Designing a minibinder for a bacterial DUF192 domain

How does a small protein grip a surface made mostly of loops? This site on a bacterial DUF192 domain-containing protein mixes aromatic rings, leucines and methionines with arginines and exposed backbone, so a binder has to cover greasy patches while satisfying the polar groups beside them. All structures and binding outcomes here are computer predictions, not measurements.

Target: MIGTPRLYHTTSGACLAERLEIANTAWTRLCGLMFRRALAQGHALWIRPCNGVHTFWMRFAIDVVYLDREMRIVKLIENLRPFRLTMPQRAARSVIELPAHTIVQTGIQLGDQLRAVREGA

Starting binder: NQFPYFSPEKDEEEIREFIEEFLEVIREMARAAGVSEREIERRNAEQRPELLEAIRELRREAEEEAAQ

Backbone model:
């Protein structure tokens, strides 16, 4: 795998994830984090395109960040437990799934800008 | 994980078909991951009514927006 990008909160400059995996095929978007034992701190999954989330067969809770085309936060969900379904968000173009409690720990808010940065950027 | 988009114009039968297709794909993934048939059956039975209610709720919201 060519190096994964890092995820930054542009507003504060904080790094939200050191390893941002990307799910951009129909299969990887549907499967996401299903059956994994954990999502490690510093890891995240960026699902694109995506405007709605399921947590079927997940083994842990996650935080969910809905992003518009410019990667601006349009919805936040904290501690989404396994076997749940979220409402589609019309403004959302992609979703980032983060370890549970990342939203509280980092203080990201609606309207904030995120950025994915690859090595050398 | 991405939940596939469904059109809020779907009628009740189309919604049920969508739910069964989704659950079938998820079941195949769970089987491949080594989940027992008993656990899959239990979870599907628990999840089917919740999925139907969630989709009905999405339809209700779409109808309310169209009526504004």

The 68-residue binder opens with a loop, which lies against target R29 to L33 and G52 to H54. Its first helix covers target W27, L30, M34 and F35, and its second runs past target F56, W57, F83, L85 and M87. Every substitution is in the binder, and each round is compared with the working design, the best one so far.

Round 1. Problem: What follows from F3L in the opening loop and N44V in the second helix?

Solution: The pair is expected to hurt. Binder F3 originally touches target V53, H54 and L85 and makes a backbone hydrogen bond to G52, while binder N44 has no lasting contact. The variant cannot be placed reliably, so contacts cannot show which substitution matters.

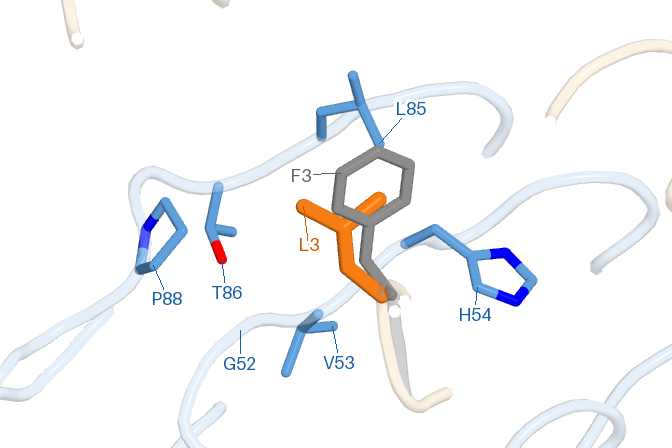
F3L near target G52, V53, H54 and L85, with the old side chain gray, the new one orange and target residues blue. Dashes in these pictures mark polar contacts in a single prediction; the text follows the consensus of the predictions, so the two can differ.

Round 2. Problem: How does the binder fare with F22P in the first helix and R43V and L58A in the second?

Solution: Predicted binding is about the same. Binder P22 gives up target H54 and F56, but binder I26 picks up H54, perhaps compensating. The valine still reaches target W57 and F83, and the alanine touches target P88 instead of M87.

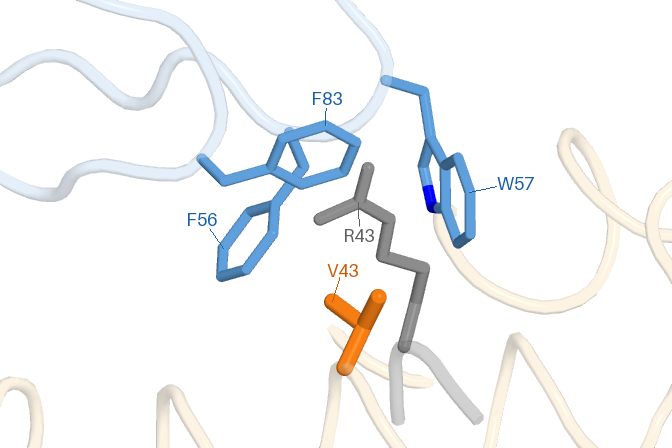
R43V beside target F56, W57 and F83.

Round 3. Problem: What about F22S, with E65D near the binder's far end?

Solution: No real change is expected. The serine loses the ring's contacts with target H54 and F56, while the aspartate forms a new salt bridge with target R90. These may cancel, or neither may count for much.

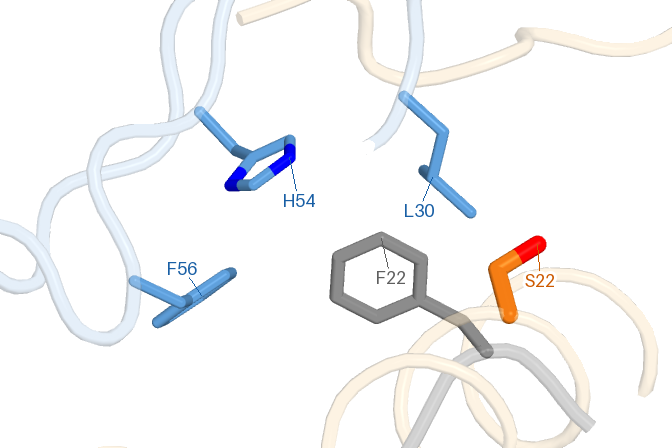
F22S with target L30, H54 and F56.

Round 4. Problem: Do I40M and L58I, both in the second helix, make a difference?

Solution: The variant is predicted to bind about equally well. Binder position 40 still meets target W57, and position 58 still meets target M87. Exchanging one hydrophobic side chain for another of similar size seems to add nothing here.

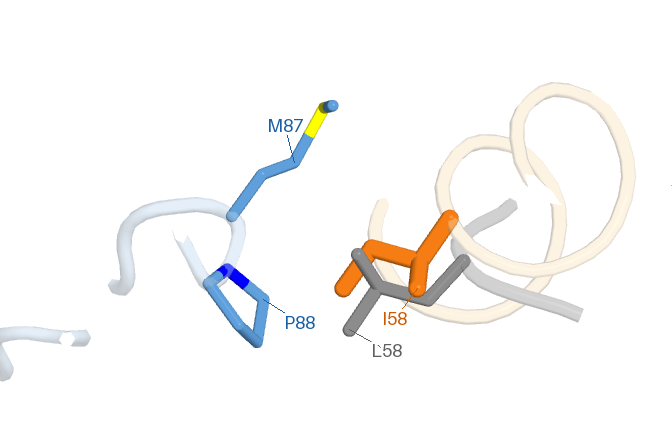
L58I next to target M87 and P88.

Round 5. Problem: What if N1L and V25L put leucines at the N-terminus and in the first helix?

Solution: This variant is predicted to bind worse, and has no dependable pose. Binder N1 normally nestles against target C31 and G32 and hydrogen-bonds to L33, H54 and E97, whereas binder V25 only grazes target L30. Leucine's lack of a polar side chain at position 1 is a plausible cause, but is not tested alone.

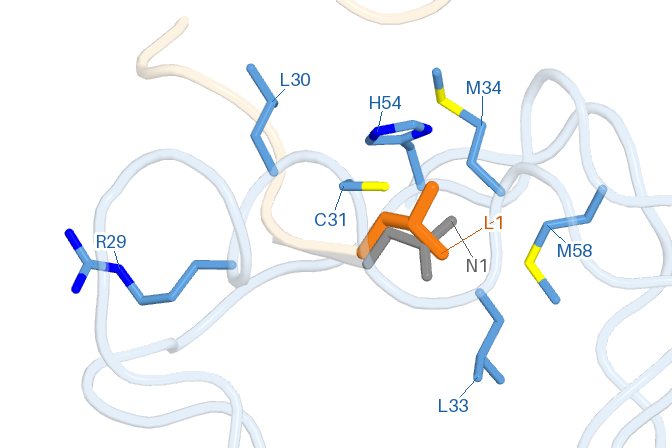
N1L among target R29, L30, C31, L33, M34, H54 and M58.

Round 6. Problem: What is the effect of N1D with F22T in the first helix?

Solution: These substitutions are expected to hurt, and again the pose is uncertain. Since binder position 22 has already tolerated losing its ring, suspicion falls on the aspartate. It lacks asparagine's side-chain hydrogen-bond donor and would bring negative charge near target E97.

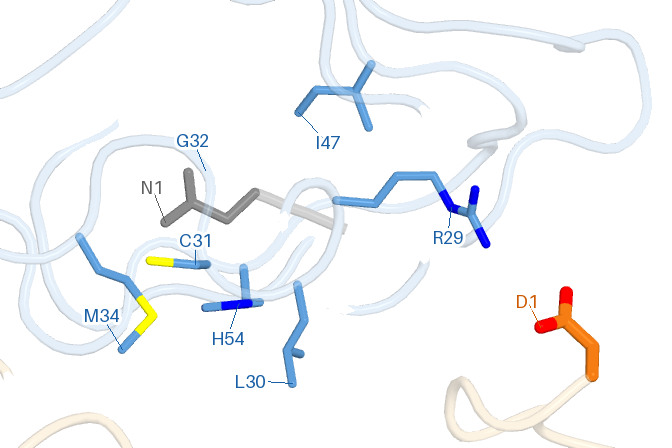
N1D, with the variant laid onto the earlier design's pose, near target C31, G32, M34 and H54.

Round 7. Problem: How does N1P fare alongside Q47F in the second helix?

Solution: The prediction stays roughly level. Binder P1 loses the hydrogen bonds to target L33 and E97, but keeps the backbone bond to H54 and adds contact with M34 and M58. Compact packing may therefore stand in for some polar bonding. Binder F47 meets target F56 and F83, just as glutamine does.

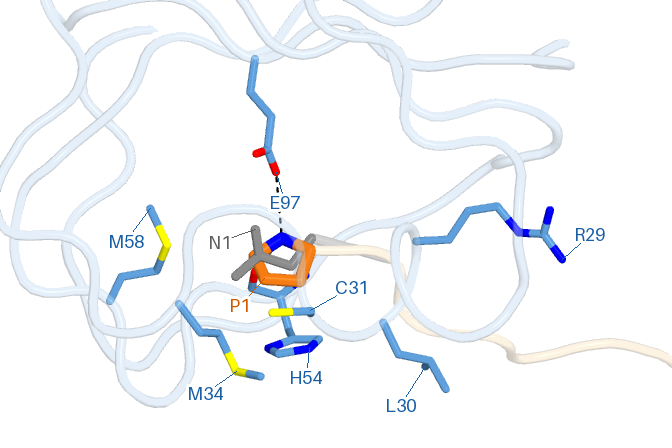
N1P among target C31, M34, H54, M58 and E97.

Round 8. Problem: What comes of V25F in the first helix and Q47I in the second?

Solution: They are expected neither to help nor to hurt. Even a phenylalanine at binder position 25 only brushes target L30, and binder I47 keeps target F56 and F83. The extra hydrophobic bulk finds no new partner.

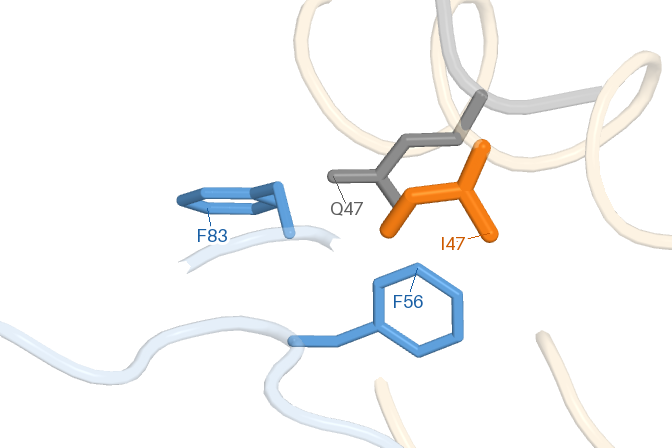
Q47I facing target F56 and F83.

Round 9. Problem: What happens with E50Q, A54V and L58Y along the second helix?

Solution: The trio is predicted to bind much better, and becomes the working design. Binder E50 and A54 hardly reach the target. Their replacements do: the glutamine lies against target R84 and hydrogen-bonds to the L85 backbone, and the valine touches target L85 and M87. The tyrosine extends leucine's contact with target M87 to P88 and R90. Together they appear to fit the helix more closely to this loop, though the credit cannot be divided.

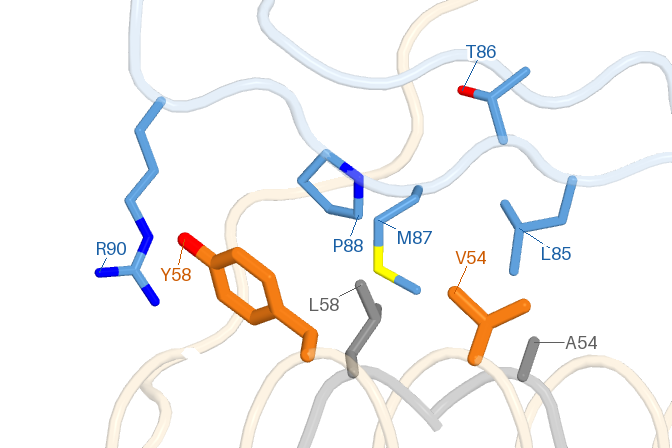
L58Y and A54V along target L85, T86, M87, P88 and R90.

Round 10. Problem: How does the same helix take L51E and E65L?

Solution: Binding is predicted to worsen. Binder L51 rests on target F56 and L85, and glutamate loses both, plausibly because a charge suits that greasy patch poorly. The other substitution removes a salt bridge that binder E65 makes with target R90 in the working design, so either loss could contribute.

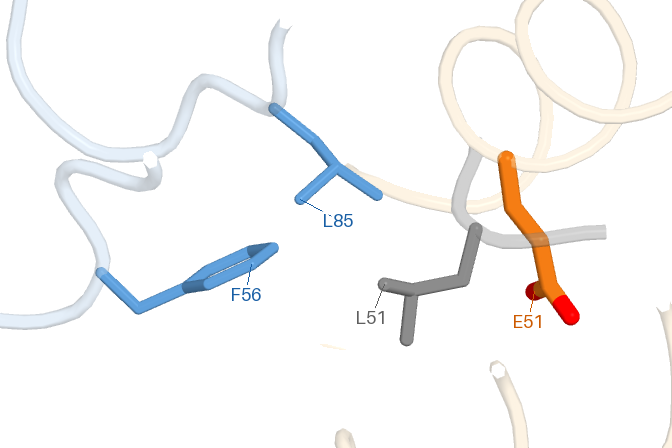
L51E with target F56 and L85.

Round 11. Problem: What do I40L and R43P do, earlier in the second helix?

Solution: They are expected to hurt badly. Both new residues touch target W57, and the proline also touches F83, although binder E39 loses W57. The contacts hardly explain so large a drop. Proline cannot donate a backbone hydrogen bond and may distort the helix.

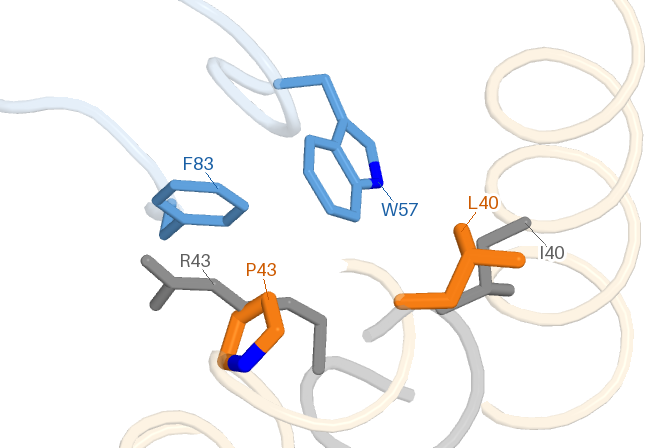
R43P and I40L beside target W57 and F83.

Round 12. Problem: What about A30Y in the first helix with L51M in the second?

Solution: The result is predicted to bind worse. Binder Y30 keeps target F35 and hydrogen-bonds to W57, while binder M51 trades target L85 for W57. Elsewhere, binder I26 loses target M34 and binder M29 loses target W27. A large ring in place of alanine may shift the first helix.

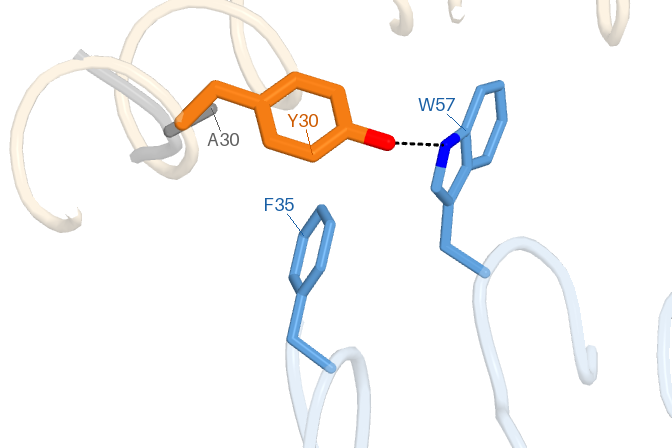
A30Y near target F35 and W57, with the old binder laid onto the new pose.

Round 13. Problem: Where do R43W and Q50L, both in the second helix, leave the design?

Solution: Much worse binding is predicted. The tryptophan adds target F56 to W57 and F83, but the leucine loses glutamine's contacts with target R84 and L85, and binder V54 slips off target M87. Crowding by the ring, loss of the polar side chain, or both may loosen this helix.

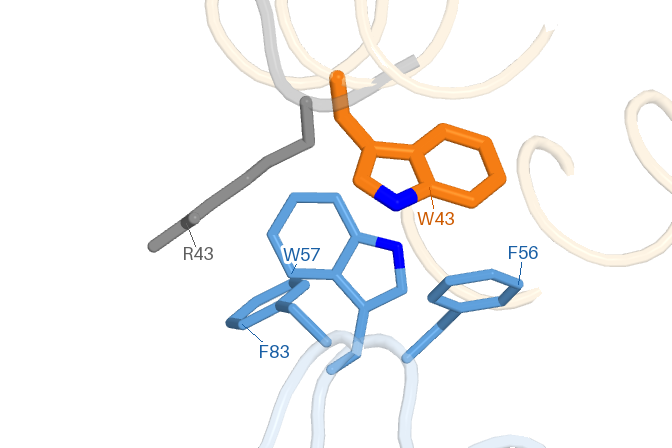
R43W against target F56, W57 and F83.

Round 14. Problem: What happens when F3L in the opening loop is paired with E65A?

Solution: The pair is expected to help, and both substitutions enter the working design. Binder L3 keeps the backbone bond to target G52 and the contacts with V53 and L85, and now also packs against G52. The alanine gives up the salt bridge to target R90, and binder Q50 loses its hydrogen bond to target L85, so neither seems essential. Leucine's acceptance here casts suspicion on N44V in round 1.

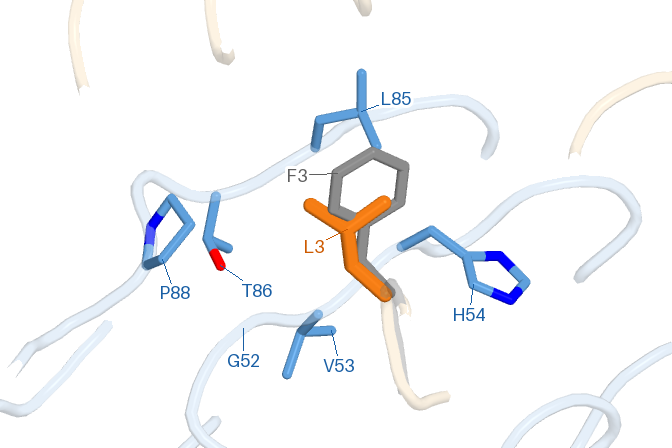
F3L with target G52, V53, H54, L85 and P88.

Round 15. Problem: What is the effect of Q2H in the opening loop with N44V in the second helix?

Solution: This combination is predicted to bind far worse. The histidine retains glutamine's contacts with target R29 and C50 but loses the hydrogen bond to the P49 backbone. Binder position 44 has no lasting target contact either way. Valine there has now accompanied two setbacks, perhaps because its branched side chain suits the helix poorly.

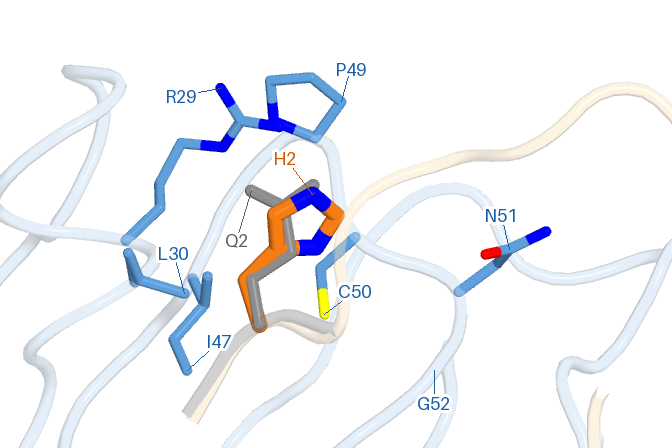
Q2H near target R29, P49, C50 and N51.

Round 16. Problem: How do E39Y, R43K and Q47K in the second helix turn out?

Solution: They are expected to hurt a great deal. The tyrosine keeps target W57, and binder K43 keeps target W57 and F83. Binder K47, however, brings positive charge close to target R84. Farther along, binder V54 loses target M87 and binder Y58 loses target R90. Repulsion is a reasonable explanation, though not an isolated one.

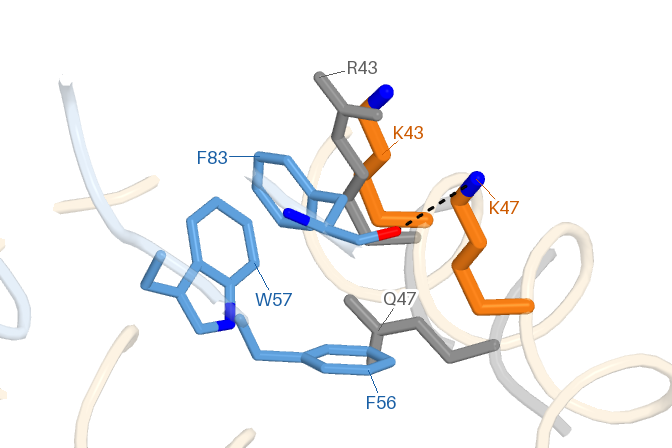
R43K and Q47K facing target F56, W57 and F83.

Round 17. Problem: What follows from V25G in the first helix and A65L near the far end?

Solution: The variant is predicted to bind better and becomes the working design. The leucine lies against target R90, which alanine only skims, and binder Y58 gains a backbone hydrogen bond to that arginine. The glycine loosens contact with target L30, so the leucine seems the likelier contributor. Its acceptance also points to L51E as the trouble in round 10.

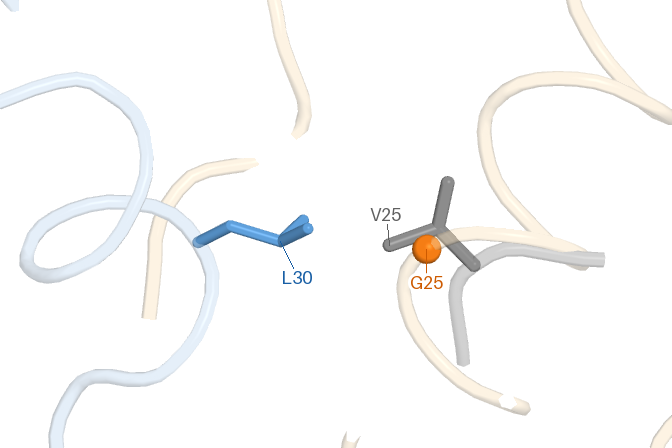
V25G next to target L30.

Round 18. Problem: What comes of Q2H with A32R in the first helix and Q47M in the second?

Solution: Predicted binding is essentially unchanged, and the working design stays. The histidine again loses the bond to target P49, the arginine just grazes target W27, and the methionine adds target F83 and L85 to F56. Unless those gains mask a cost, histidine is tolerated, which again implicates N44V in round 15.

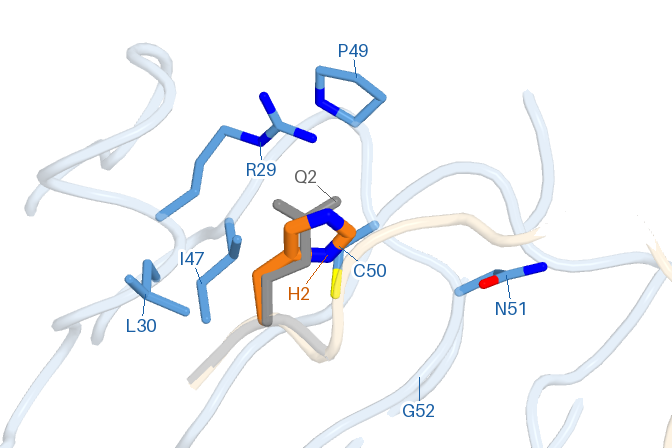
Q2H with target R29, P49, C50 and G52.

The best design comes from round 17 and carries F3L, V25G, E50Q, A54V, L58Y and E65L. It is predicted to bind far better than the start, with a confidently modelled interface.

Final binder: NQLPYFSPEKDEEEIREFIEEFLEGIREMARAAGVSEREIERRNAEQRPQLLEVIREYRREAEELAAQ

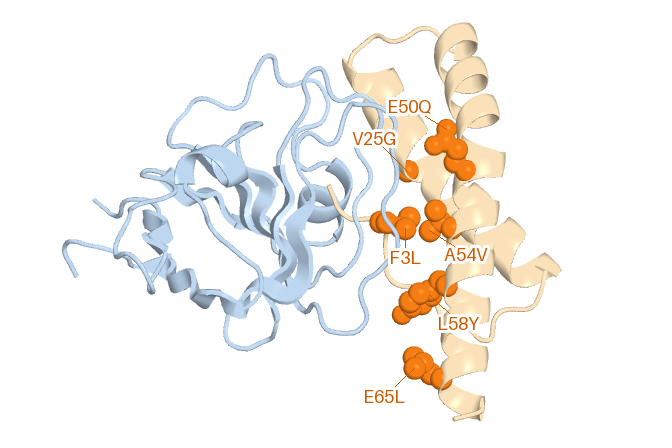
The whole final complex, with the target pale blue, the binder pale orange and side chains that differ from the start as orange spheres.

What does this target want? The predictions favor an opening loop whose first three residues hydrogen-bond to the backbone of target H54, R29 and G52. Asparagine or proline suits binder position 1, glutamine position 2 and leucine position 3. Hydrophobic binder residues I26, M29, A30, A33 and V35 cover the patch formed by target W27, L30, M34, F35 and W57.

Along the second helix, the predictions favor keeping binder R43 against target W57 and F83, an uncharged residue at position 47, and leucine at 51. The largest predicted gain comes with binder Q50, V54 and Y58 together, along the target stretch from R84 to R90, and leucine at binder position 65 extends that packing.

The substitutions to avoid, each seen only in combination, are leucine or aspartate at binder position 1, tyrosine at 30, proline or tryptophan at 43, valine at 44, lysine at 47, leucine at 50 and glutamate at 51.